# Mutating a nanobody against a MerR family regulator

The target is a MerR family transcriptional regulator from Moraxella osloensis.

Target sequence: MNINEVAKLTELSPRQIRDYEKLGLLQTIQRTDSGYRVFSDTQLQRLKFIKHARDVGFSLAQIEALLALQDNKERSNAQVKALTRNHIDELSDKIHKMHCLHPADGG

Starting nanobody, numbered sequentially along the chain: QVQLVETGGGLVQAGGSLRLSCAASGNTLSPFKMGWYRQAPGKQRELVAAILRAGTKRYADSVQGRFTISRDNAKNAVYLQMNSLTPEDTAVYFCNAIYAKDEDLGDLEEYWGQGTQVTVSS

The predicted pose of the binder on its target:
Amino acid sequence: MNINEVAKLTELSPRQIRDYEKLGLLQTIQRTDSGYRVFSDTQLQRLKFIKHARDVGFSLAQIEALLALQDNKERSNAQVKALTRNHIDELSDKIHKMHCLHPADGG
Amino acid sequence: QVQLVETGGGLVQAGGSLRLSCAASGNTLSPFKMGWYRQAPGKQRELVAAILRAGTKRYADSVQGRFTISRDNAKNAVYLQMNSLTPEDTAVYFCNAIYAKDEDLGDLEEYWGQGTQVTVSS
């Protein structure tokens, strides 16, 4: 999936997507032999999360913290559970509030 | 304007360690995403390590567990501790700083150092 397709699906401009990449909010983006960006479904969902969080007023620093918690959960559950359980629950409540602004929340 | 100066490069034997330093002048680094990149001859510049605005650390797979990025805001500096070096780590290492002035993107400020050579002999 190229940057223009991702931009359509996320309602972000290609420039915004490149800026999020430069700020380190995206994981490594694969490139074709010609240098074009190739986005995975995981990266699409990450960009959708960033878009929704920005729309409801989360700062870039808060979004960074949310993404770091998710990334650390995948890497090491033992160290994350003790420190981040309460933060994960609190942030999950904020995310559920964002989804409640869209009554058709089935996904 | 921000000026970045790297130090700490040099020649080292395989298995050895180096610590790179990146000192900044002209502005404080605390609101910046900071990174170390490297470029070997004939290759594209690649990310080695980054420390994001809120302190999240990122590493290339090839250096995970061997390299550590850190930041000292009081000294306005960023460091890269490099352990267990191999000849494949030989490259020019560059410090990078990126600032988002506003929460609205579009006017990122990007700064690069001149680079410091790291050579790992077998």

Every structure and binding effect described here is predicted by computation, not measured.

1. G106W/L108H changes CDR3, where the Gly106 backbone hydrogen-bonds to the target's Arg15 and Asp19, and Leu108 rests against its Asp19, Lys22 and Leu23. The variant is expected to be a much weaker binder than the starting design, our incumbent. It cannot be placed reliably on the target. Tryptophan may crowd the loop, or histidine may be too polar beside the target's Leu23.

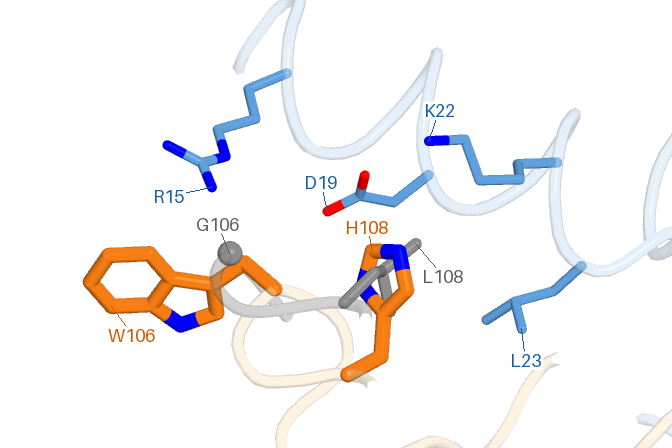
G106W/L108H near the target's Arg15, Asp19, Lys22 and Leu23, with old side chains gray, new ones orange and target residues blue. These views use one predicted model apiece and draw its polar contacts as dashes; the text counts only contacts that most of the models share.

2. D104E/L108E lengthens Asp104, which only grazes the target's Arg54, and puts a charge in place of Leu108. The pair is computed to be unfavorable. No dependable binding mode emerges, possibly because Glu108 trades a hydrophobic contact for repulsion from the target's Asp19.

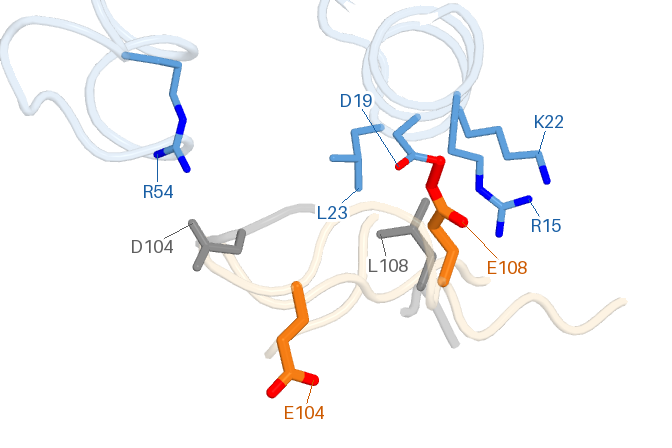
D104E/L108E with the target's Asp19, Lys22, Leu23 and Arg54.

3. K33E/E110K reverses two charges. Lys33, in CDR1, hydrogen-bonds to the backbone of the target's Lys22 and touches its Leu23, while Glu110, in CDR3, forms a salt bridge with that same lysine. The swap is computed to be strongly unfavorable, and its pose is uncertain. Glutamate cannot donate the old hydrogen bond, and Lys110 would face a like charge, so either could be responsible.

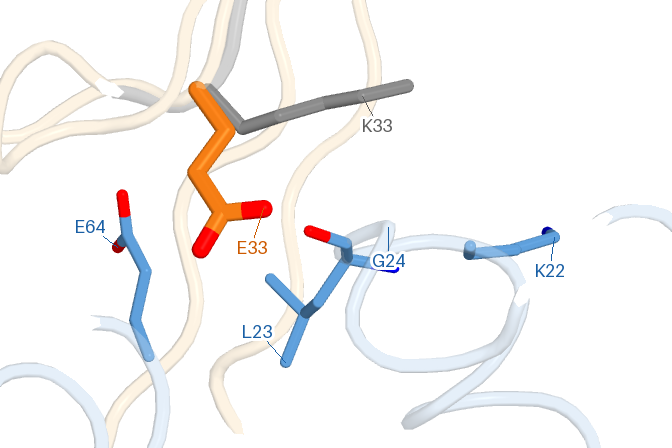
K33E laid onto the earlier design's pose, near the target's Lys22, Leu23, Gly24 and Glu64.

4. L52E/D104T replaces CDR2's Leu52, which lies against the target's Gly24 and Glu64, along with the peripheral Asp104. A far weaker binder is expected. There is no trustworthy structure to inspect, but an acid pressed against the target's Glu64 is a plausible cause.

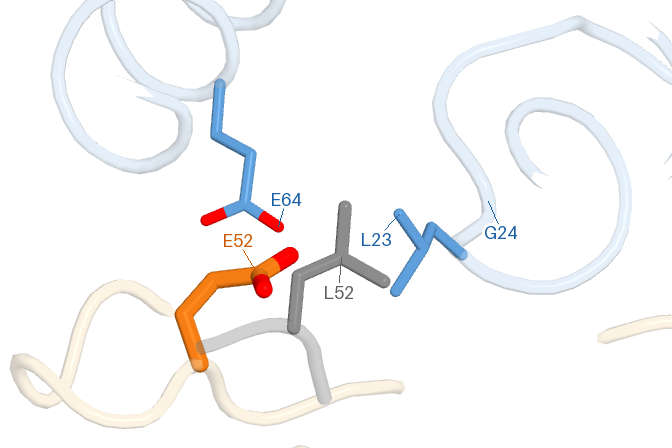
L52E beside the target's Leu23, Gly24 and Glu64.

5. T56H/R58D stays in CDR2. Thr56 hydrogen-bonds to the target's Glu64 through backbone and side chain and touches its Ala68; Arg58 pairs with the target's Asp71 but sits near its positive Arg46. The computed effect is roughly neutral. His56 keeps only the Ala68 contact, Asp58 brushes the target's Thr28, and the binder's Phe32 reaches the target's Leu23 and Leu60. Added hydrophobic contact and relief from repulsion may offset the lost bonds.

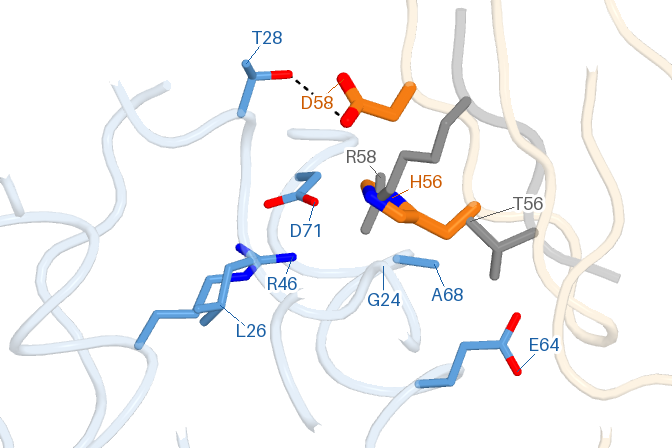
T56H/R58D with the target's Thr28, Arg46, Glu64, Ala68 and Asp71.

6. R58H/L108I again removes the arginine near the target's Arg46 and Asp71, and exchanges Leu108 for its isomer. The variant is expected to bind about as well as the incumbent. His58 just skims the target's Gly24. Ile108 loses the target's Lys22 but holds Asp19 and Leu23, and the binder's Ala100 also meets Leu23. Arg58 looks dispensable, and isoleucine seems to preserve the hydrophobic fit at 108.

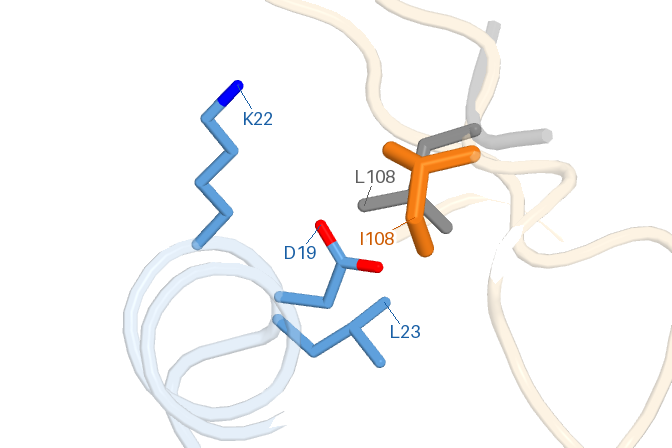
L108I against the target's Asp19, Lys22 and Leu23.

7. L52R/L105F alters two leucines: Leu52, on the target's Gly24 and Glu64, and CDR3's Leu105, on its Asp19 and Tyr20. Together the mutations are computed to be highly unfavorable. The model settles on no convincing complex. Arginine could in principle pair with the target's Glu64, but either larger side chain may simply not fit.

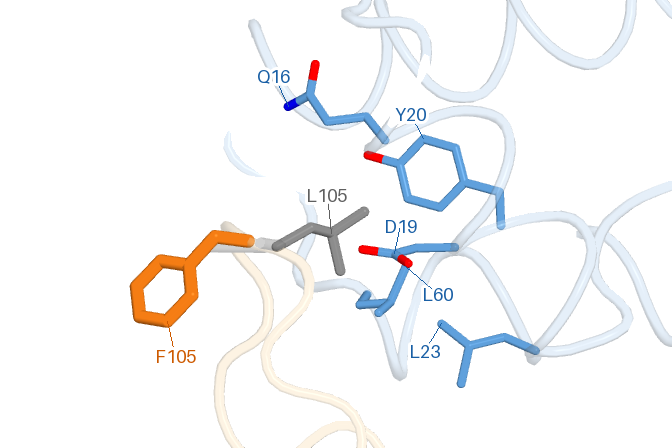
L105F among the target's Gln16, Asp19, Tyr20, Leu23 and Leu60.

8. K33S/L52Q shortens the lysine that reaches the backbone of the target's Lys22 and makes the neighboring Leu52 polar. This is expected to be a much weaker binder, with no reliable pose. Serine is probably too short for the old hydrogen bond, and glutamine may cover the target's Gly24 less well than leucine.

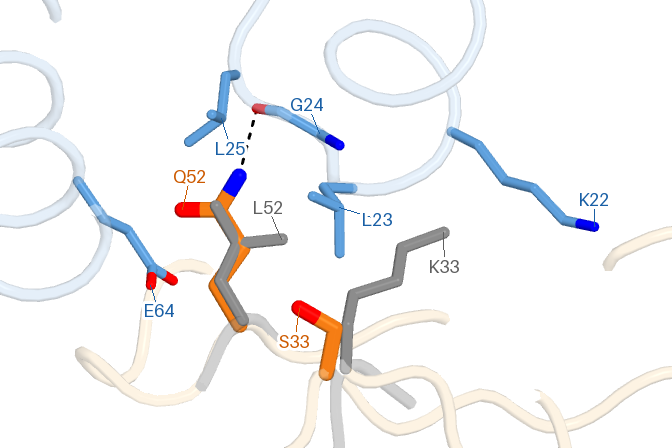
K33S/L52Q near the target's Lys22, Leu23, Gly24 and Glu64.

9. T56Y/D104E puts a ring in place of the threonine bonded to the target's Glu64 and extends Asp104, at the fringe of its Arg54. Predicted binding is essentially unchanged. Tyr56 leans on the target's Ala68 and Asp71, and Glu104 makes no lasting contact. The binder's Arg53 gains a salt bridge to Glu64 while its Glu103 loses one to Arg54, so gains and losses may cancel. Since D104E is tolerated here, L108E is the likelier problem in variant 2.

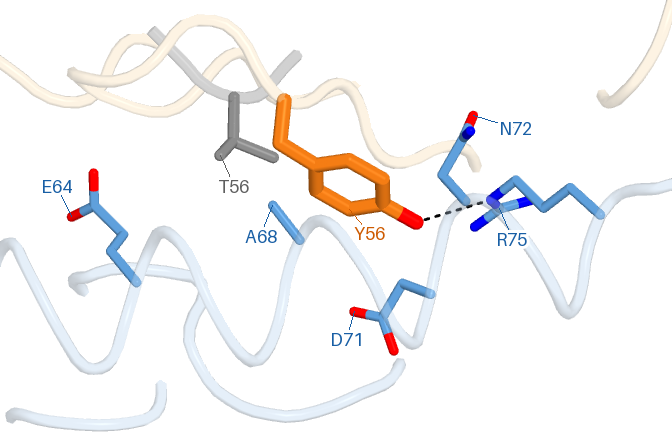
T56Y with the target's Glu64, Ala68 and Asp71.

10. A54M/K101D enlarges CDR2's Ala54, which touches the target's Ala61 and hydrogen-bonds through its backbone to Glu64, and reverses the charge of CDR3's Lys101, which has no stable contact. The result is computed to be favorable and becomes the incumbent. Met54 keeps alanine's contacts, and Asp101 stays largely off the target. The binder's Asp102 takes over from Glu103 in bonding to the target's Arg54, and its Ala100 meets the target's Leu23. Methionine may cover more surface, or the charge change may resettle CDR3; the two cannot be separated.

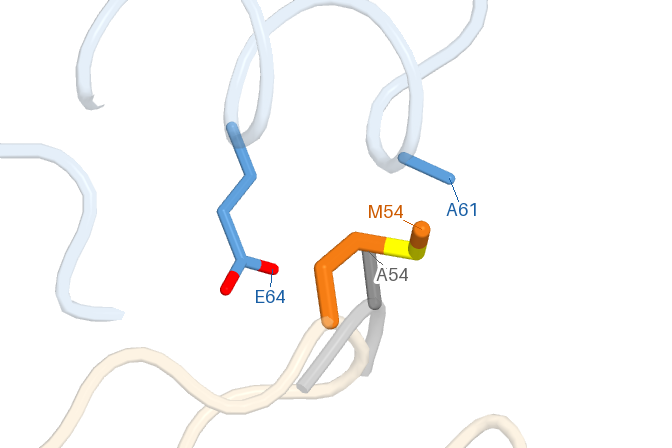
A54M against the target's Ala61 and Glu64.

11. G55K/T56E, made with Met54 and Asp101 in place, changes two CDR2 residues that hydrogen-bond to the target's Glu64. The computed effect is severely unfavorable. The binding mode is unresolved, but the loop may need glycine's flexibility, and Glu56 would bring a negative charge close to Glu64.

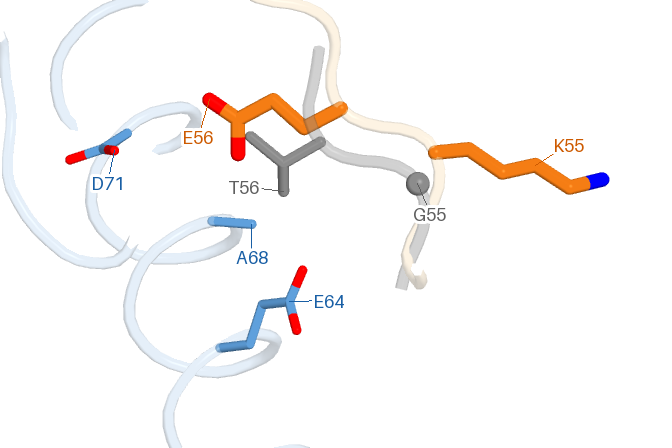
G55K/T56E near the target's Glu64, Ala68 and Asp71.

12. L108F/E110P changes Leu108, on the target's Asp19, Lys22 and Leu23, and Glu110, the salt-bridge partner of Lys22. The variant is expected to be a far weaker binder. It finds no credible position on the target. Proline removes the charge and constrains the backbone, while phenylalanine may be too bulky.

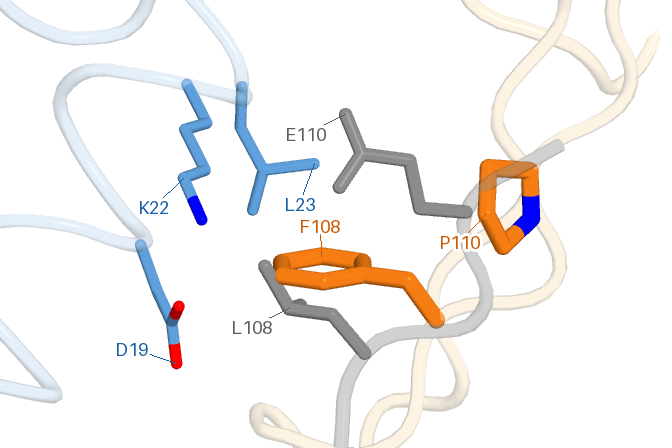
L108F/E110P with the target's Asp19, Lys22 and Leu23.

13. T56N/L108R swaps the threonine at the target's Glu64 for another polar residue and gives position 108 a positive charge. This pair is computed to be very unfavorable, and the predicted complex is too uncertain to read. Position 56 has accepted larger changes, so suspicion falls on Arg108, which would sit close to the target's Lys22 and hydrophobic Leu23.

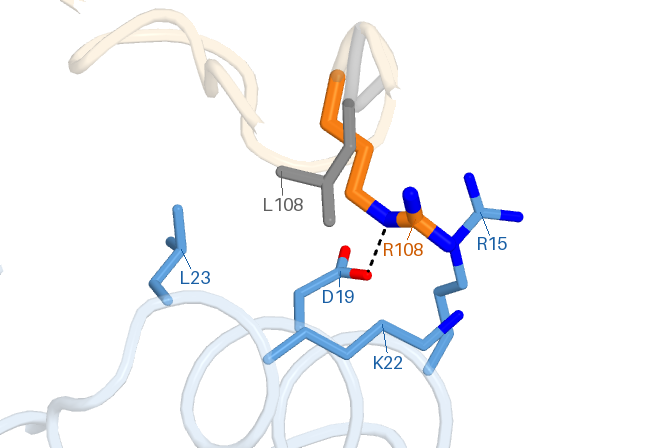
L108R near the target's Arg15, Asp19, Lys22 and Leu23.

14. R53L/E103Y removes two charges. Arg53, in CDR2, binds the target's Glu64 through its backbone, and Glu103 has no persistent contact in the incumbent. The variant is expected to be a much stronger binder and is the new incumbent. Leu53 keeps the backbone bond. Tyr103 lies against the target's Phe58 and Ser59 and makes a backbone hydrogen bond to its Arg54, and the binder's Phe32 settles onto the target's Leu23, Leu25 and Leu60. Broader hydrophobic contact probably outweighs the loss of Asp102's salt bridge, though neither mutation can be credited alone.

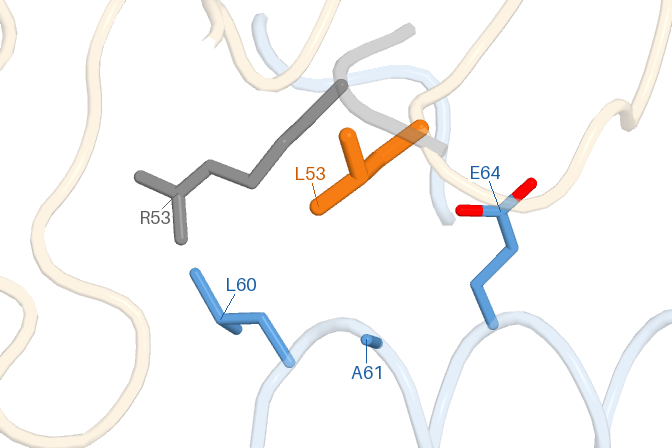
R53L beside the target's Leu60, Ala61 and Glu64.

15. D102S/L108S, made on the design now carrying Leu53 and Tyr103, shrinks two CDR3 residues. Asp102 touches the target's Ser59 and hydrogen-bonds to its Arg54 and the backbone of Leu60 and Ala61; Leu108 still covers its Asp19, Lys22 and Leu23. A weaker binder is expected. Ser102 retains only the bonds made by its own backbone, Ser108 loses hold of the target, and the binder's Asp107 drops a salt bridge to the target's Arg15. Serine seems too short for either job.

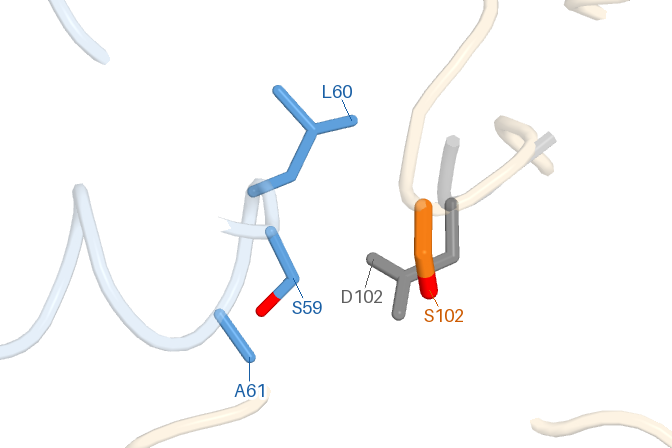
D102S with the target's Ser59, Leu60 and Ala61.

16. L52T/T56V changes Leu52, on the target's Gly24 and Glu64, and removes the hydroxyl with which Thr56 binds Glu64. The combination is computed to be heavily unfavorable. Thr52 gains a hydrogen bond to Glu64 but leaves Gly24, Val56 disengages, and the binder's Leu53 and Gly55 lose their backbone bonds to Glu64. One new bond apparently cannot make up for a loosened CDR2.

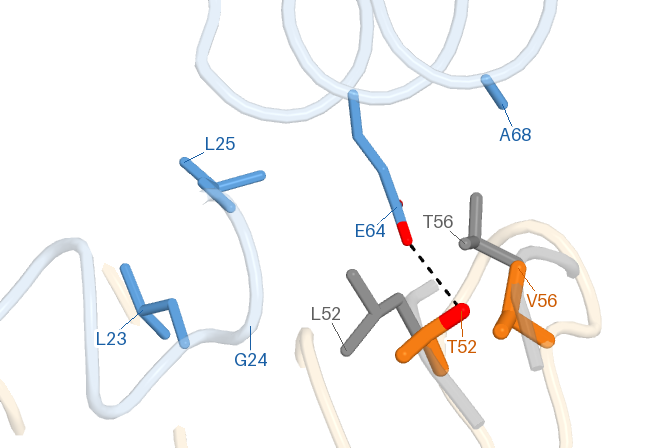
L52T/T56V near the target's Gly24, Glu64 and Ala68.

17. L52H/D102E puts a ring over the target's Gly24 and Glu64 and lengthens the aspartate bonded to the backbone of its Leu60 and Ala61. The variant is expected to be a much weaker binder. Yet His52 keeps leucine's contacts and adds a hydrogen bond to the target's Leu23 backbone, and Glu102 keeps aspartate's hydrogen bonds. Glu102 does leave the target's Ser59, and the binder's Arg58 loses a bond to the target's Gly24, but these losses hardly explain so large a drop.

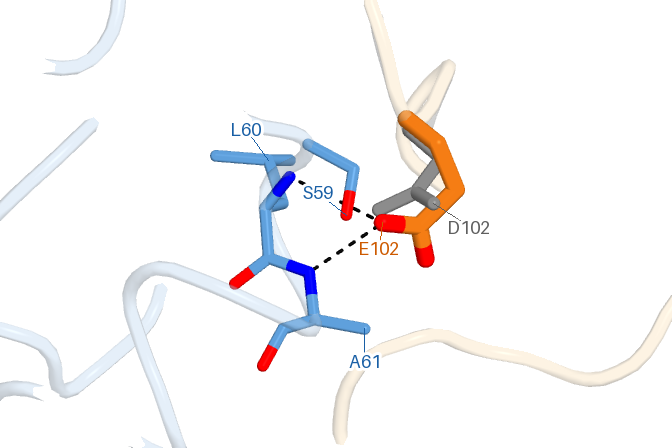
D102E with the target's Ser59, Leu60 and Ala61.

18. L53K/L108Y returns a positive charge to position 53, whose backbone binds the target's Glu64, and enlarges Leu108, on its Asp19, Lys22 and Leu23. The change is computed to be strongly unfavorable. Lys53 keeps the bond and touches the target's Ala61, but Tyr108 holds only Lys22, and the binder's Phe32 leaves the target's Leu23, Leu25 and Leu60. Asp102 regains its salt bridge, which seems poor compensation for the lost hydrophobic contact.

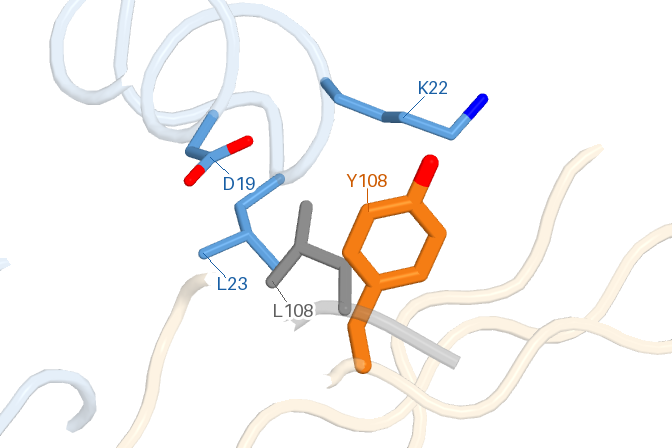
L108Y beside the target's Asp19, Lys22 and Leu23.

19. L53K/D101M pairs the same lysine with a replacement for Asp101, which only brushes the target's Arg54 and Leu60. Again a far weaker binder is expected. Lys53 scarcely reaches the target's Glu64, Met101 only grazes its Leu60, and the binder's Phe32 once more leaves the target's leucines. That shared loss suggests Leu53 helps seat Phe32, although L53K is never tested alone.

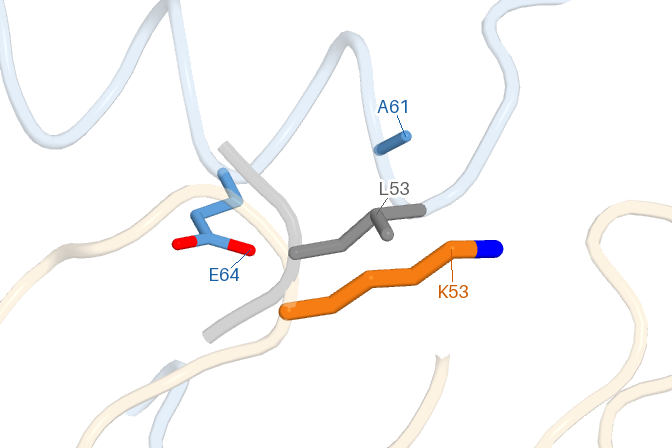
L53K near the target's Ala61 and Glu64.

The best design overall is variant 14, carrying R53L/A54M/K101D/E103Y. It is expected to be a much stronger binder than the start, and its interface is predicted with moderate confidence.

Final sequence: QVQLVETGGGLVQAGGSLRLSCAASGNTLSPFKMGWYRQAPGKQRELVAAILLMGTKRYADSVQGRFTISRDNAKNAVYLQMNSLTPEDTAVYFCNAIYADDYDLGDLEEYWGQGTQVTVSS

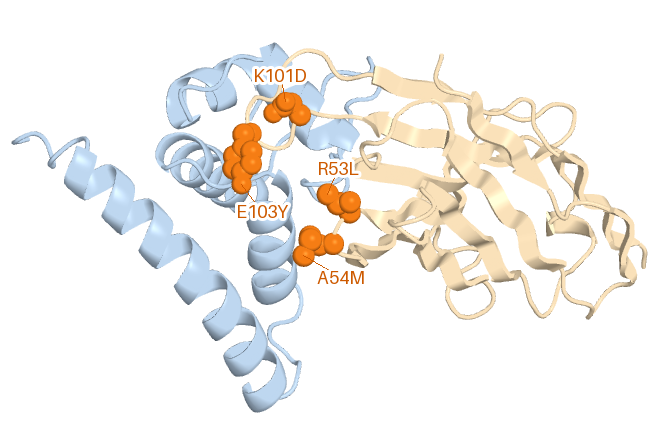
The whole final complex, with the target pale blue, the binder pale orange and side chains that differ from the start as orange spheres.

The predictions favor a binder that covers the target's Leu23, Leu25 and Leu60 with hydrophobic side chains and surrounds its Glu64 with hydrogen bonds. On the binder, that means Phe32 against those leucines and a CDR2 of Leu52, Leu53, Met54, Gly55 and Thr56, with the backbone supplying most of the bonding. In CDR3, they favor aspartate at 102 for the backbone of the target's Leu60 and Ala61, tyrosine at 103 against its Phe58 and Ser59, leucine at 105 by its Tyr20, and leucine or isoleucine at 108 by its Leu23. The binder's Lys33 and Glu110 hold the target's Lys22, and its Asp107 pairs with the target's Arg15.

Binder positions 56, 58 and 104 show some latitude. The predictions discourage polar or charged replacements for Leu52, lysine at 53, and aromatic, charged or small polar residues at 108. Because every mutation came with a partner, these preferences are inferences, but they suggest that an extra hydrogen bond or salt bridge rarely repays lost hydrophobic contact on this target.